# Reshaping a nanobody against a Legionella STAS-like protein

The target is a STAS-like domain-containing protein from Legionella, and the sequence used here may be just one domain of it. The binding site is mostly helical, with a little strand and loop, and mixes hydrophobic side chains with charged and polar ones.

Target sequence: MTSFKINLKDMIASEPSRASAVNIRKEILNLLKVYDTVQLDLKNVNFTPSVADEIIGVLATELGAVIFKQKIHLINVSESQKALMSHVVARRLINSEKSFHKL

The binder is a 124-residue nanobody whose three binding loops, CDR1, CDR2 and CDR3, all reach the site.

Starting nanobody: DVQLVESGGGLVQPGGSLRLSCAYSGSDFVLYTVDWYRQAPGKERELVAGIKIDFFGDADSTNYADSVKGRFTISRDSAKNTVYLQMNSLKPEDTAVYYCNARAFSGTRLYDYWGQGTQVTVSS

Predicted structure:
């Protein structure tokens, strides 16, 4: 099982933007063509909600919840980052096509 | 798909306690919430207690209906794939069928799953 580690602080400019976030997400998807998993190291990264959504939220919708959890490993996550990441993932997946199912 | 099996219901005297269990199983899902609902005869099904599970599998956001706060406690044992409802200081008004509900992602969709229910009767 192969993995590639990304230090997100190295890829995010001092003023993170949605455009740079889109490029990071595309790089993650390209790495998943070669590696089984990608580790995203969040140490010392200052996320805006829009950057978090563009990298993590959109990535979750492109992969789906199960594949996203299997293949994207977030490491060195602070409590505030954990809350933000969980929020953007849930918001994206809940706001996609959903329905109530009866047993 | 997710399967839910409730257990632990029964007959208890007022002031007594019961612990309900909801065992969840299945494949290809990511849990989002596990909630307990109840329905008494002639009443609508109502939320009793719920627990949210974050993307990391660790979330402990909980909520309770006002009528059960301080008496009921929801908890989870992720190693056993089970959510518990500890019900203390039971009242006749707590008599109902208790249902476990799970909301879980599969792909990009959020699905609702329900158990069969377990009867709780608090004798008056």
């Amino acid at each position: 099982m192969t993995s590639f580690k990304i230090n997100l602080k190295d890829m995010i400019a001092s003023e993170p933007s949605r455009a740079s976030a889109v490029n990071i997400r595309k790089e993650i998807l390209n790495l998943l063509k070669v590696y089984d998993t990608v580790q995203l190291d969040l140490k010392n990264v200052n996320f805006t909600p829009s950057v978090a959504d563009e990298i993590i939220g959109v990535l979750a919708t492109e992969l789906g919840a199960v594949i996203f959890k299997q293949k994207i490993h977030l490491i060195n996550v602070s409590e505030s980052q954990k809350a933000l990441m969980s929020h953007v993932v849930a918001r994206r997946l809940i706001n996609s096509e959903k329905s109530f199912h009866k047993l | 798909d997710v399967q839910l099996v409730e257990s632990g219901g029964g007959l208890v005297q007022p002031g007594g306690s019961l612990r309900l269990s909801c065992a969840y199983s299945g494949s290809d899902f990511v849990l989002y919430t596990v909630d307990w609902y109840r329905q008494a005869p002639g009443k609508e099904r109502e939320l009793v207690a719920g627990i949210k599970i974050d993307f990391f599998g660790d979330a402990d956001s909980t909520n309770y209906a006002d009528s059960v706060k301080g008496r009921f406690t929801i908890s989870r044992d992720s190693a056993k794939n089970t959510v518990y409802l500890q019900m203390n200081s039971l009242k006749p008004e707590d008599t109902a069928v208790y249902y476990c509900n799970a909301r879980a992602f599969s792909g990009t969709r959020l699905y609702d799953y329900w158990g069969q229910g377990t009867q709780v009767t608090v004798s008056s």

Every structure here comes from a model, and every binding effect is predicted from those structures rather than measured. Residues are numbered sequentially along each chain, without an antibody numbering scheme. Swaps are always in the nanobody, and each step is made on and compared with the current lead, the best design up to that point.

1. Does D112Y give the nanobody better affinity than the starting design has? Prediction: no, about equal affinity. D112, in CDR3, only grazes the target's F100, while the larger tyrosine rests against the target's H101. That contact with a loop at the edge of the site seems to add little, and the starting design remains the current lead.

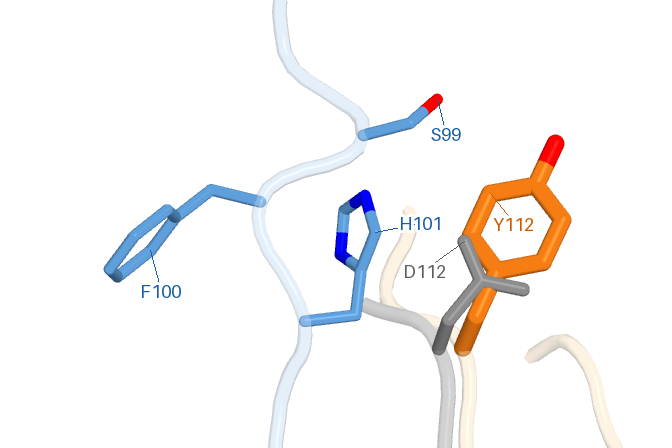
D112Y is shown near target residues S99, F100 and H101, with the old side chain in gray, the new one in orange and the target's residues in blue. In every panel, a dashed line is a polar contact in that particular model; a bond that most other predictions lack is treated as absent in the text.

2. What is the verdict on Y32N/G57L? Prediction: unfavourable; binding goes down. In the current lead, Y32 of CDR1 leans on the target's I94, and G57 of CDR2 brushes the target's K69. The variant cannot be placed on the target with confidence. Losing an aromatic contact or crowding a glycine position could each be responsible, and this step cannot separate them. Neither swap is kept.

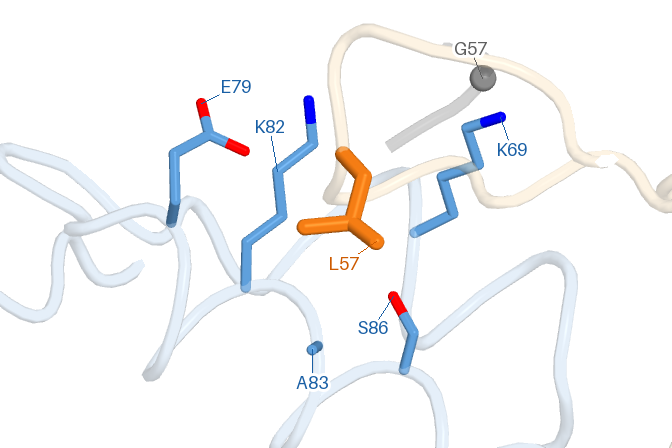
G57L is laid onto the earlier design's pose, with target residues K69, E79, K82, A83 and S86.

3. How does F55D compare with the current lead in affinity? Prediction: it falls far short. F55, in CDR2, sits against the target's F68, K69, S86 and V89, and makes a backbone hydrogen bond to that S86. With aspartate, the model finds no reliable binding arrangement. A short, charged side chain is probably a poor substitute for a ring on this largely greasy patch, so F55 stays.

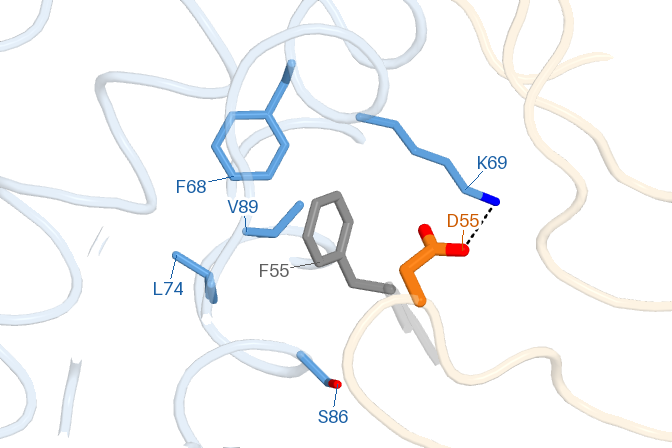
F55D is shown with target residues F68, K69, L74, S86 and V89.

4. Does Y113N bind more tightly than the current lead? Prediction: no, about the same. Neither tyrosine nor asparagine at this CDR3 position keeps up a contact with the target, which fits the flat result. The nanobody's R109 picks up a contact with the target's F100, to no evident benefit. The current lead is unchanged.

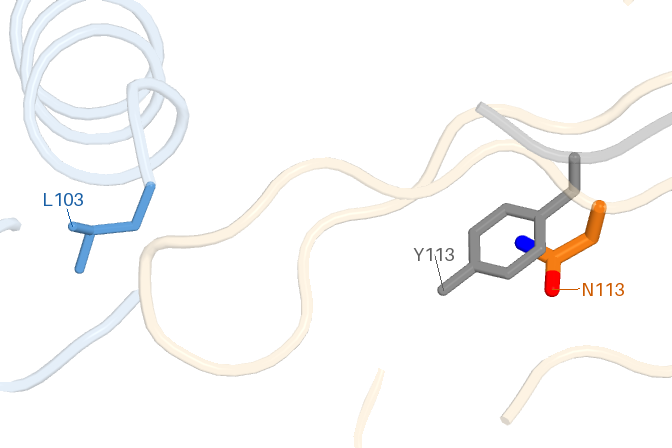
Y113N is shown with target residue L103.

5. What verdict does D54E earn for binding? Prediction: favourable; binding goes up. D54, in CDR2, forms a salt bridge with the target's K82, whereas glutamate, one carbon longer, lies against the target's S86. The neighbouring F56 trades contacts with the target's V77 and K82 for the target's F68 and S86, including a backbone hydrogen bond to the serine. In CDR3, T108 loses touch with the target's L93. The better seating of F56 may outweigh the lost salt bridge. D54E becomes the current lead.

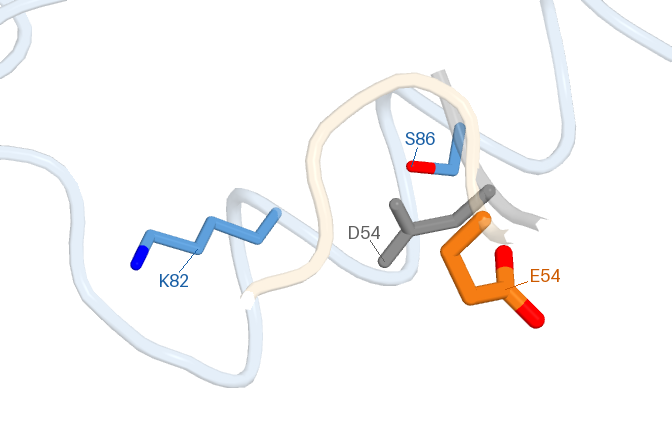
D54E is shown with target residues K82 and S86.

6. Where does F55A stand against the current lead in affinity? Prediction: far below it. By now F55 touches the target's A65, F68, K69, S86 and V89, and trimming it to a methyl group leaves the complex without a dependable pose. Alanine brings no charge, so aspartate's charge is unlikely to be the whole story in step 3. The missing ring is the common factor, and F55 is retained.

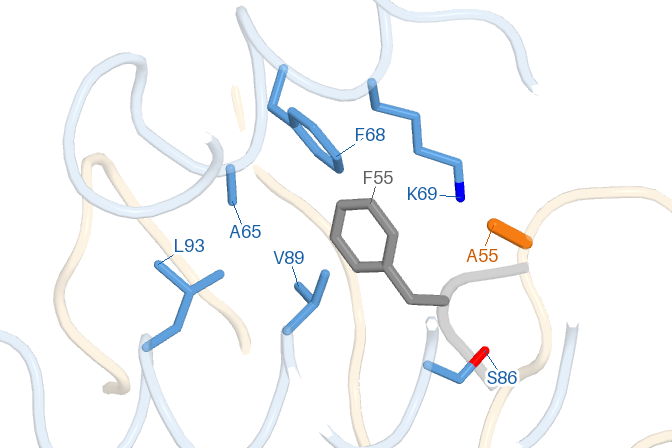
F55A is laid onto the earlier design's pose, with target residues A65, F68, K69, S86, V89 and L93.

7. Does G107F improve on the current lead's affinity? Prediction: no, much poorer affinity. G107, in CDR3, comes close enough to the target's A65 for their backbones to share a hydrogen bond. With phenylalanine, the model cannot settle on how the proteins meet. Such a close approach probably leaves no room for a ring, or needs a backbone shape that suits glycine. The swap is dropped.

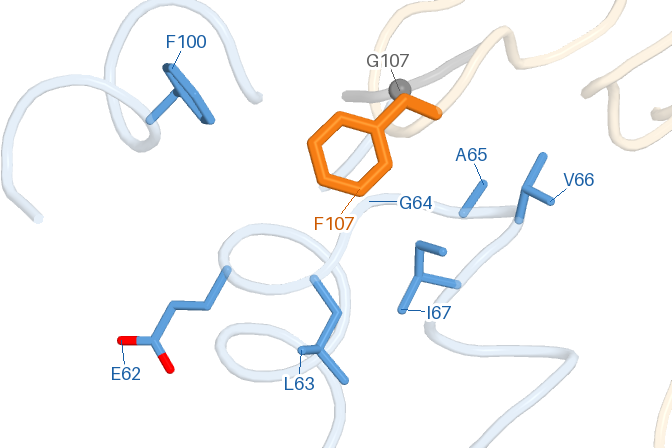
G107F is laid onto the earlier design's pose, with target residues E62 through I67 and F100.

8. What is the verdict on F55I/F105E? Prediction: strongly unfavourable; binding drops a long way. F55 covers its usual patch, while F105, in CDR3, lies on the target's A65, A90, L93 and I94. The pair removes both rings and puts a charge against an oily surface, and no trustworthy pose emerges. Either swap might be enough to cause this, so isoleucine cannot be judged alone. Both phenylalanines stay.

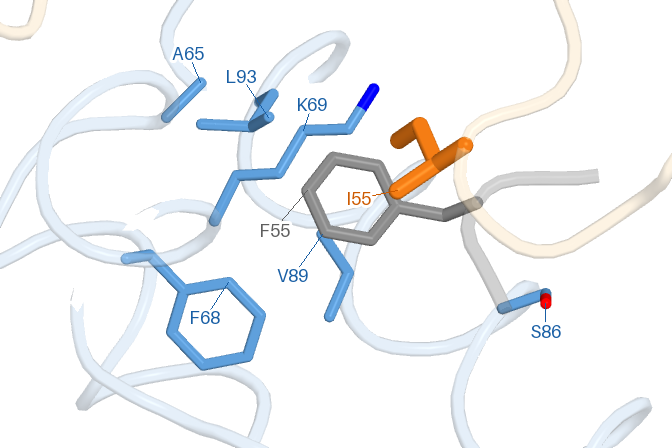
F55I is shown with target residues A65, F68, K69, S86, V89 and L93.

9. How does V30I/R109A measure up to the current lead in affinity? Prediction: it falls well short, by a large margin. V30, in CDR1, meets the target's A65, V66 and K69, and the bulkier isoleucine keeps only A65 and K69. In CDR3, R109 has packing and a salt bridge with the target's E97, while alanine merely rests against the target's K98. Both positions give something up, so the blame cannot be assigned. Neither swap goes forward.

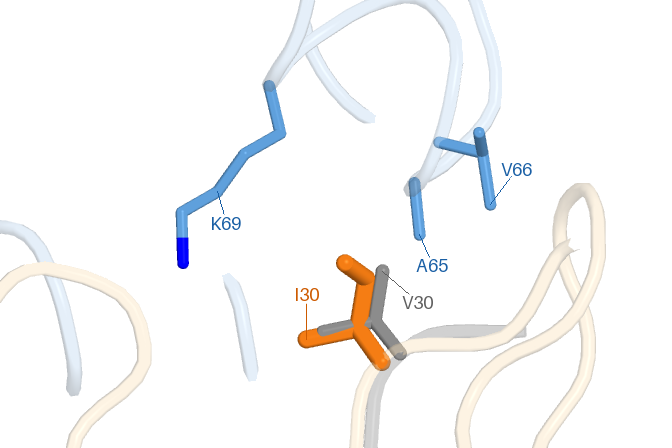
V30I is shown with target residues A65, V66 and K69.

10. Does E54L/L110I give better affinity than the current lead? Prediction: yes, better affinity. Leucine at 54 keeps the contact with the target's S86 without carrying a charge. In CDR3, L110 hardly reaches the target's I94, but isoleucine settles against both that residue and the target's E97. F56 also gains the target's I56, while R109 stops packing against the target's E97. Closer hydrophobic packing is a plausible explanation, though the credit belongs to the pair. Both swaps enter the current lead.

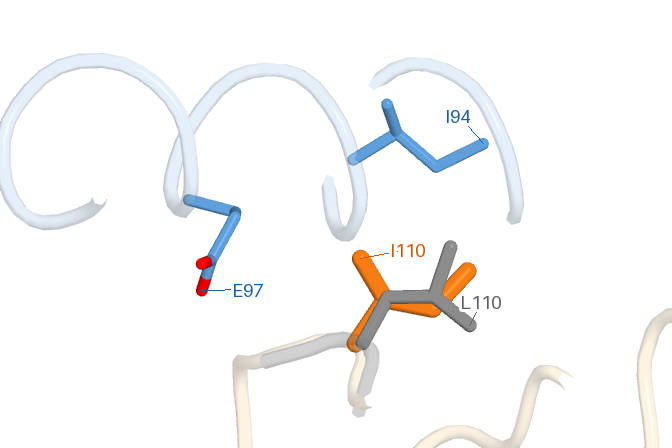
L110I is shown with target residues I94 and E97.

11. What verdict goes to Y32N on its own? Prediction: unfavourable; binding goes down. The tyrosine now spans the target's A90 and I94, whereas the small, polar asparagine only skims I94. A salt bridge gained between the nanobody's R109 and the target's E97 does not make up the difference. The ring's cover of this hydrophobic spot appears to matter, which may also explain part of step 2. Y32 stays.

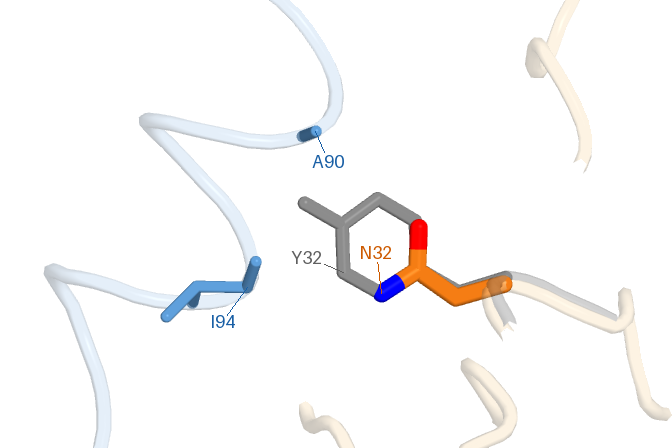
Y32N is shown with target residues A90 and I94.

12. How does D58G compare with the current lead in affinity? Prediction: it outperforms it. D58, in CDR2, makes a salt bridge with the target's K82, and glycine gives that up for the faintest touch on the target's E79. The contacts do not explain the gain. Glycine may let the loop relax, or it may help to remove a negative charge near the target's E79. D58G joins the current lead.

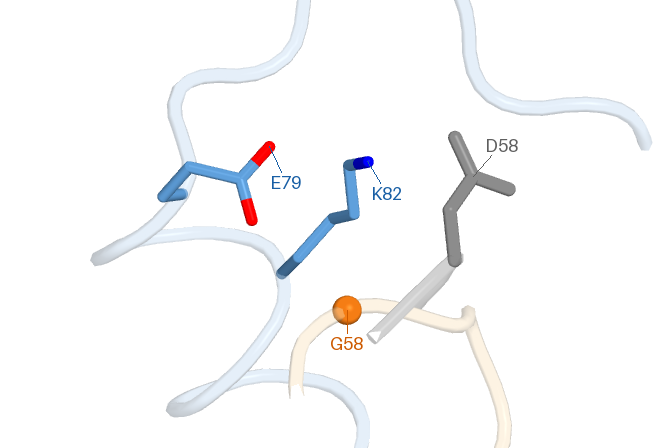
D58G is shown with target residues E79 and K82.

13. Does F105Y bind more tightly than the current lead? Prediction: no, less tightly. Tyrosine preserves phenylalanine's contacts with the target's A65, A90 and L93 but loses the one with I94. Over in CDR2, F56 gains a contact with the target's K82. The added hydroxyl is probably awkward among these nonpolar side chains and may nudge the ring out of place. F105 is retained.

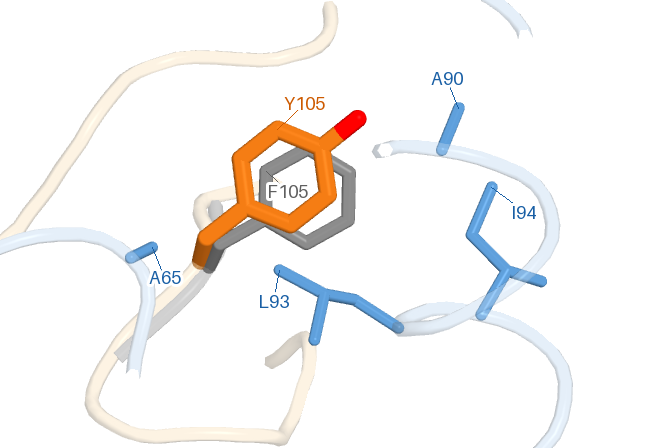
F105Y is shown with target residues A65, A90, L93 and I94.

14. What is the verdict on R103Y? Prediction: unfavourable; binding goes down. Neither arginine nor tyrosine at this CDR3 position makes a lasting contact with the target, so the interface offers no direct explanation. An effect on the loop's shape or overall charge is possible. The current lead keeps R103.

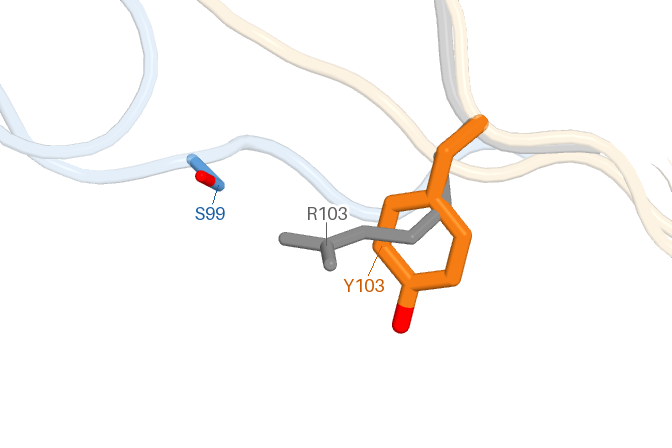
R103Y is shown with target residue S99.

15. Where does L54F/I110L stand against the current lead in affinity? Prediction: it falls short. L54 touches the target's A83 and S86, while phenylalanine, despite its size, touches only S86. At 110, both isoleucine and leucine contact the target's I94. The ring may fit less neatly at 54, but this pair also reverses a swap from step 10, so the cause stays open. L54 and I110 remain.

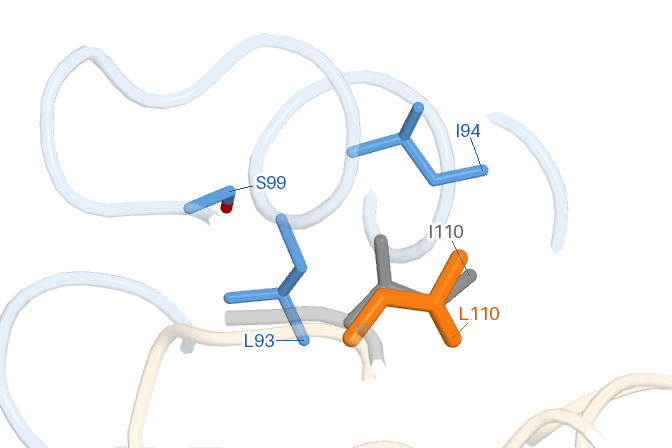
I110L is shown with target residues L93, I94 and S99.

16. Does G57P improve on the current lead's affinity? Prediction: no, much poorer affinity. Glycine has only glancing contacts with the target's K82 and S86, and proline makes a backbone hydrogen bond to that K82. However, F55 loses its packing and hydrogen bond with the target's K69 as it picks up the target's L93, and F56 loses the target's I56. Rigid proline seems to bend CDR2 and unseat both rings. Together with step 2, this suggests that the loop prefers glycine here, and G57 stays.

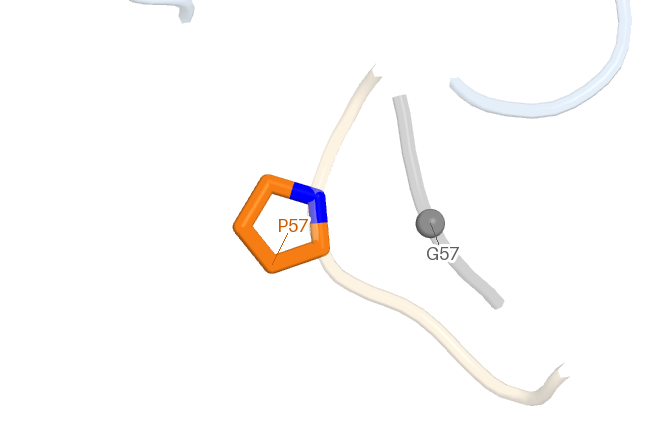
G57P is shown with no target residue close enough to be drawn.

17. What verdict does F56W earn for binding? Prediction: unfavourable; binding goes down. F56 nestles among the target's I56, F68, L74, M85, S86 and V89. Tryptophan keeps the backbone hydrogen bond to the target's S86 and reaches the target's I72, but loses I56 and V89. The larger ring system probably cannot sit as snugly in this hydrophobic pocket, and the swap is set aside.

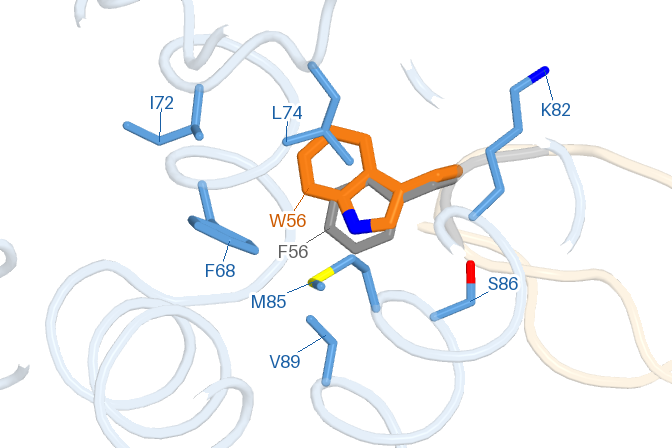
F56W is shown with target residues F68, I72, L74, K82, M85, S86 and V89.

18. How does F29L compare with the current lead in affinity? Prediction: it falls short. Phenylalanine and leucine at this CDR1 position both make only marginal contact with the target's V66, so the contacts do not account for the decline. The ring may help support the loop itself. F29 stays.

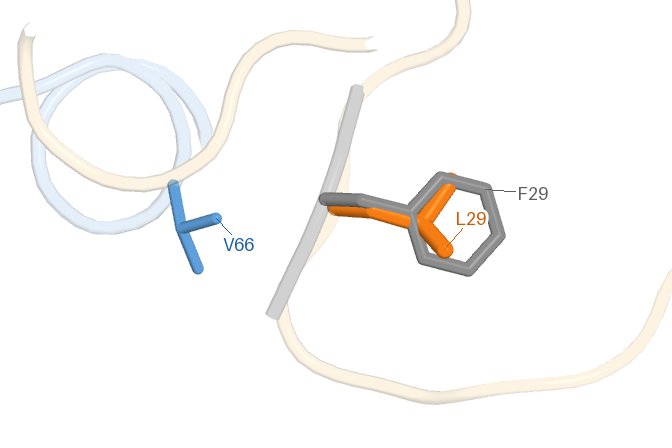
F29L is shown with target residue V66.

The best design is the lead from step 12, which differs from the start by D54L/D58G/L110I. It is predicted to bind far better than the starting nanobody, and its interface is modelled with confidence.

Final nanobody: DVQLVESGGGLVQPGGSLRLSCAYSGSDFVLYTVDWYRQAPGKERELVAGIKILFFGGADSTNYADSVKGRFTISRDSAKNTVYLQMNSLKPEDTAVYYCNARAFSGTRIYDYWGQGTQVTVSS

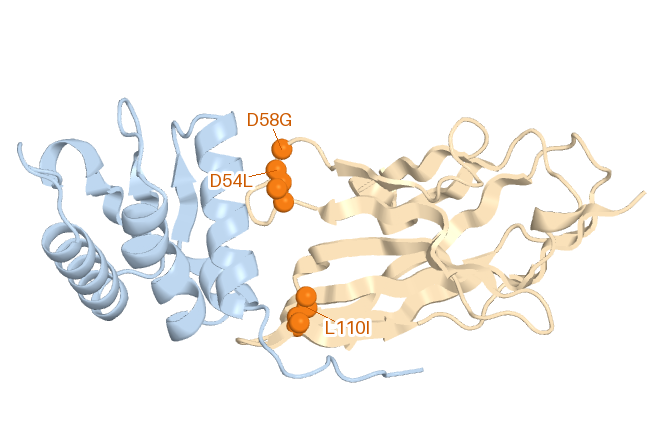
The whole final complex is shown with the target in pale blue, the nanobody in pale orange and the side chains that differ from the start as orange spheres.

So what does this target want from a binder? The predictions favor well-fitted hydrophobic side chains, led by three phenylalanines. The nanobody's F55 covers the target's A65, F68, K69, S86 and V89, and F56 fills the adjoining pocket lined by the target's I56, F68, L74 and M85. Both also make backbone hydrogen bonds to the target's S86. F105 lies across the target's A65, A90, L93 and I94. Smaller replacements fare badly at 55, and even the aromatic alternatives tried at 56 and 105 lower predicted binding.

Around that core, the models favor the nanobody's Y32 over the target's A90 and I94, and the combination of L54 against the target's A83 and S86 with I110 against the target's I94. V30 and R109 are worth keeping, although they are only tested together. Glycine is the preferred residue at 57 and 58 in CDR2, and at 107, where CDR3 meets the target's backbone.

The predictions argue against crowding or stiffening those glycine positions, putting polar groups on the hydrophobic patches, or assuming that F29 and R103 are free to change because they make little or no contact. Salt bridges to the target's K82 look dispensable, since both are given up in steps that improve predicted binding.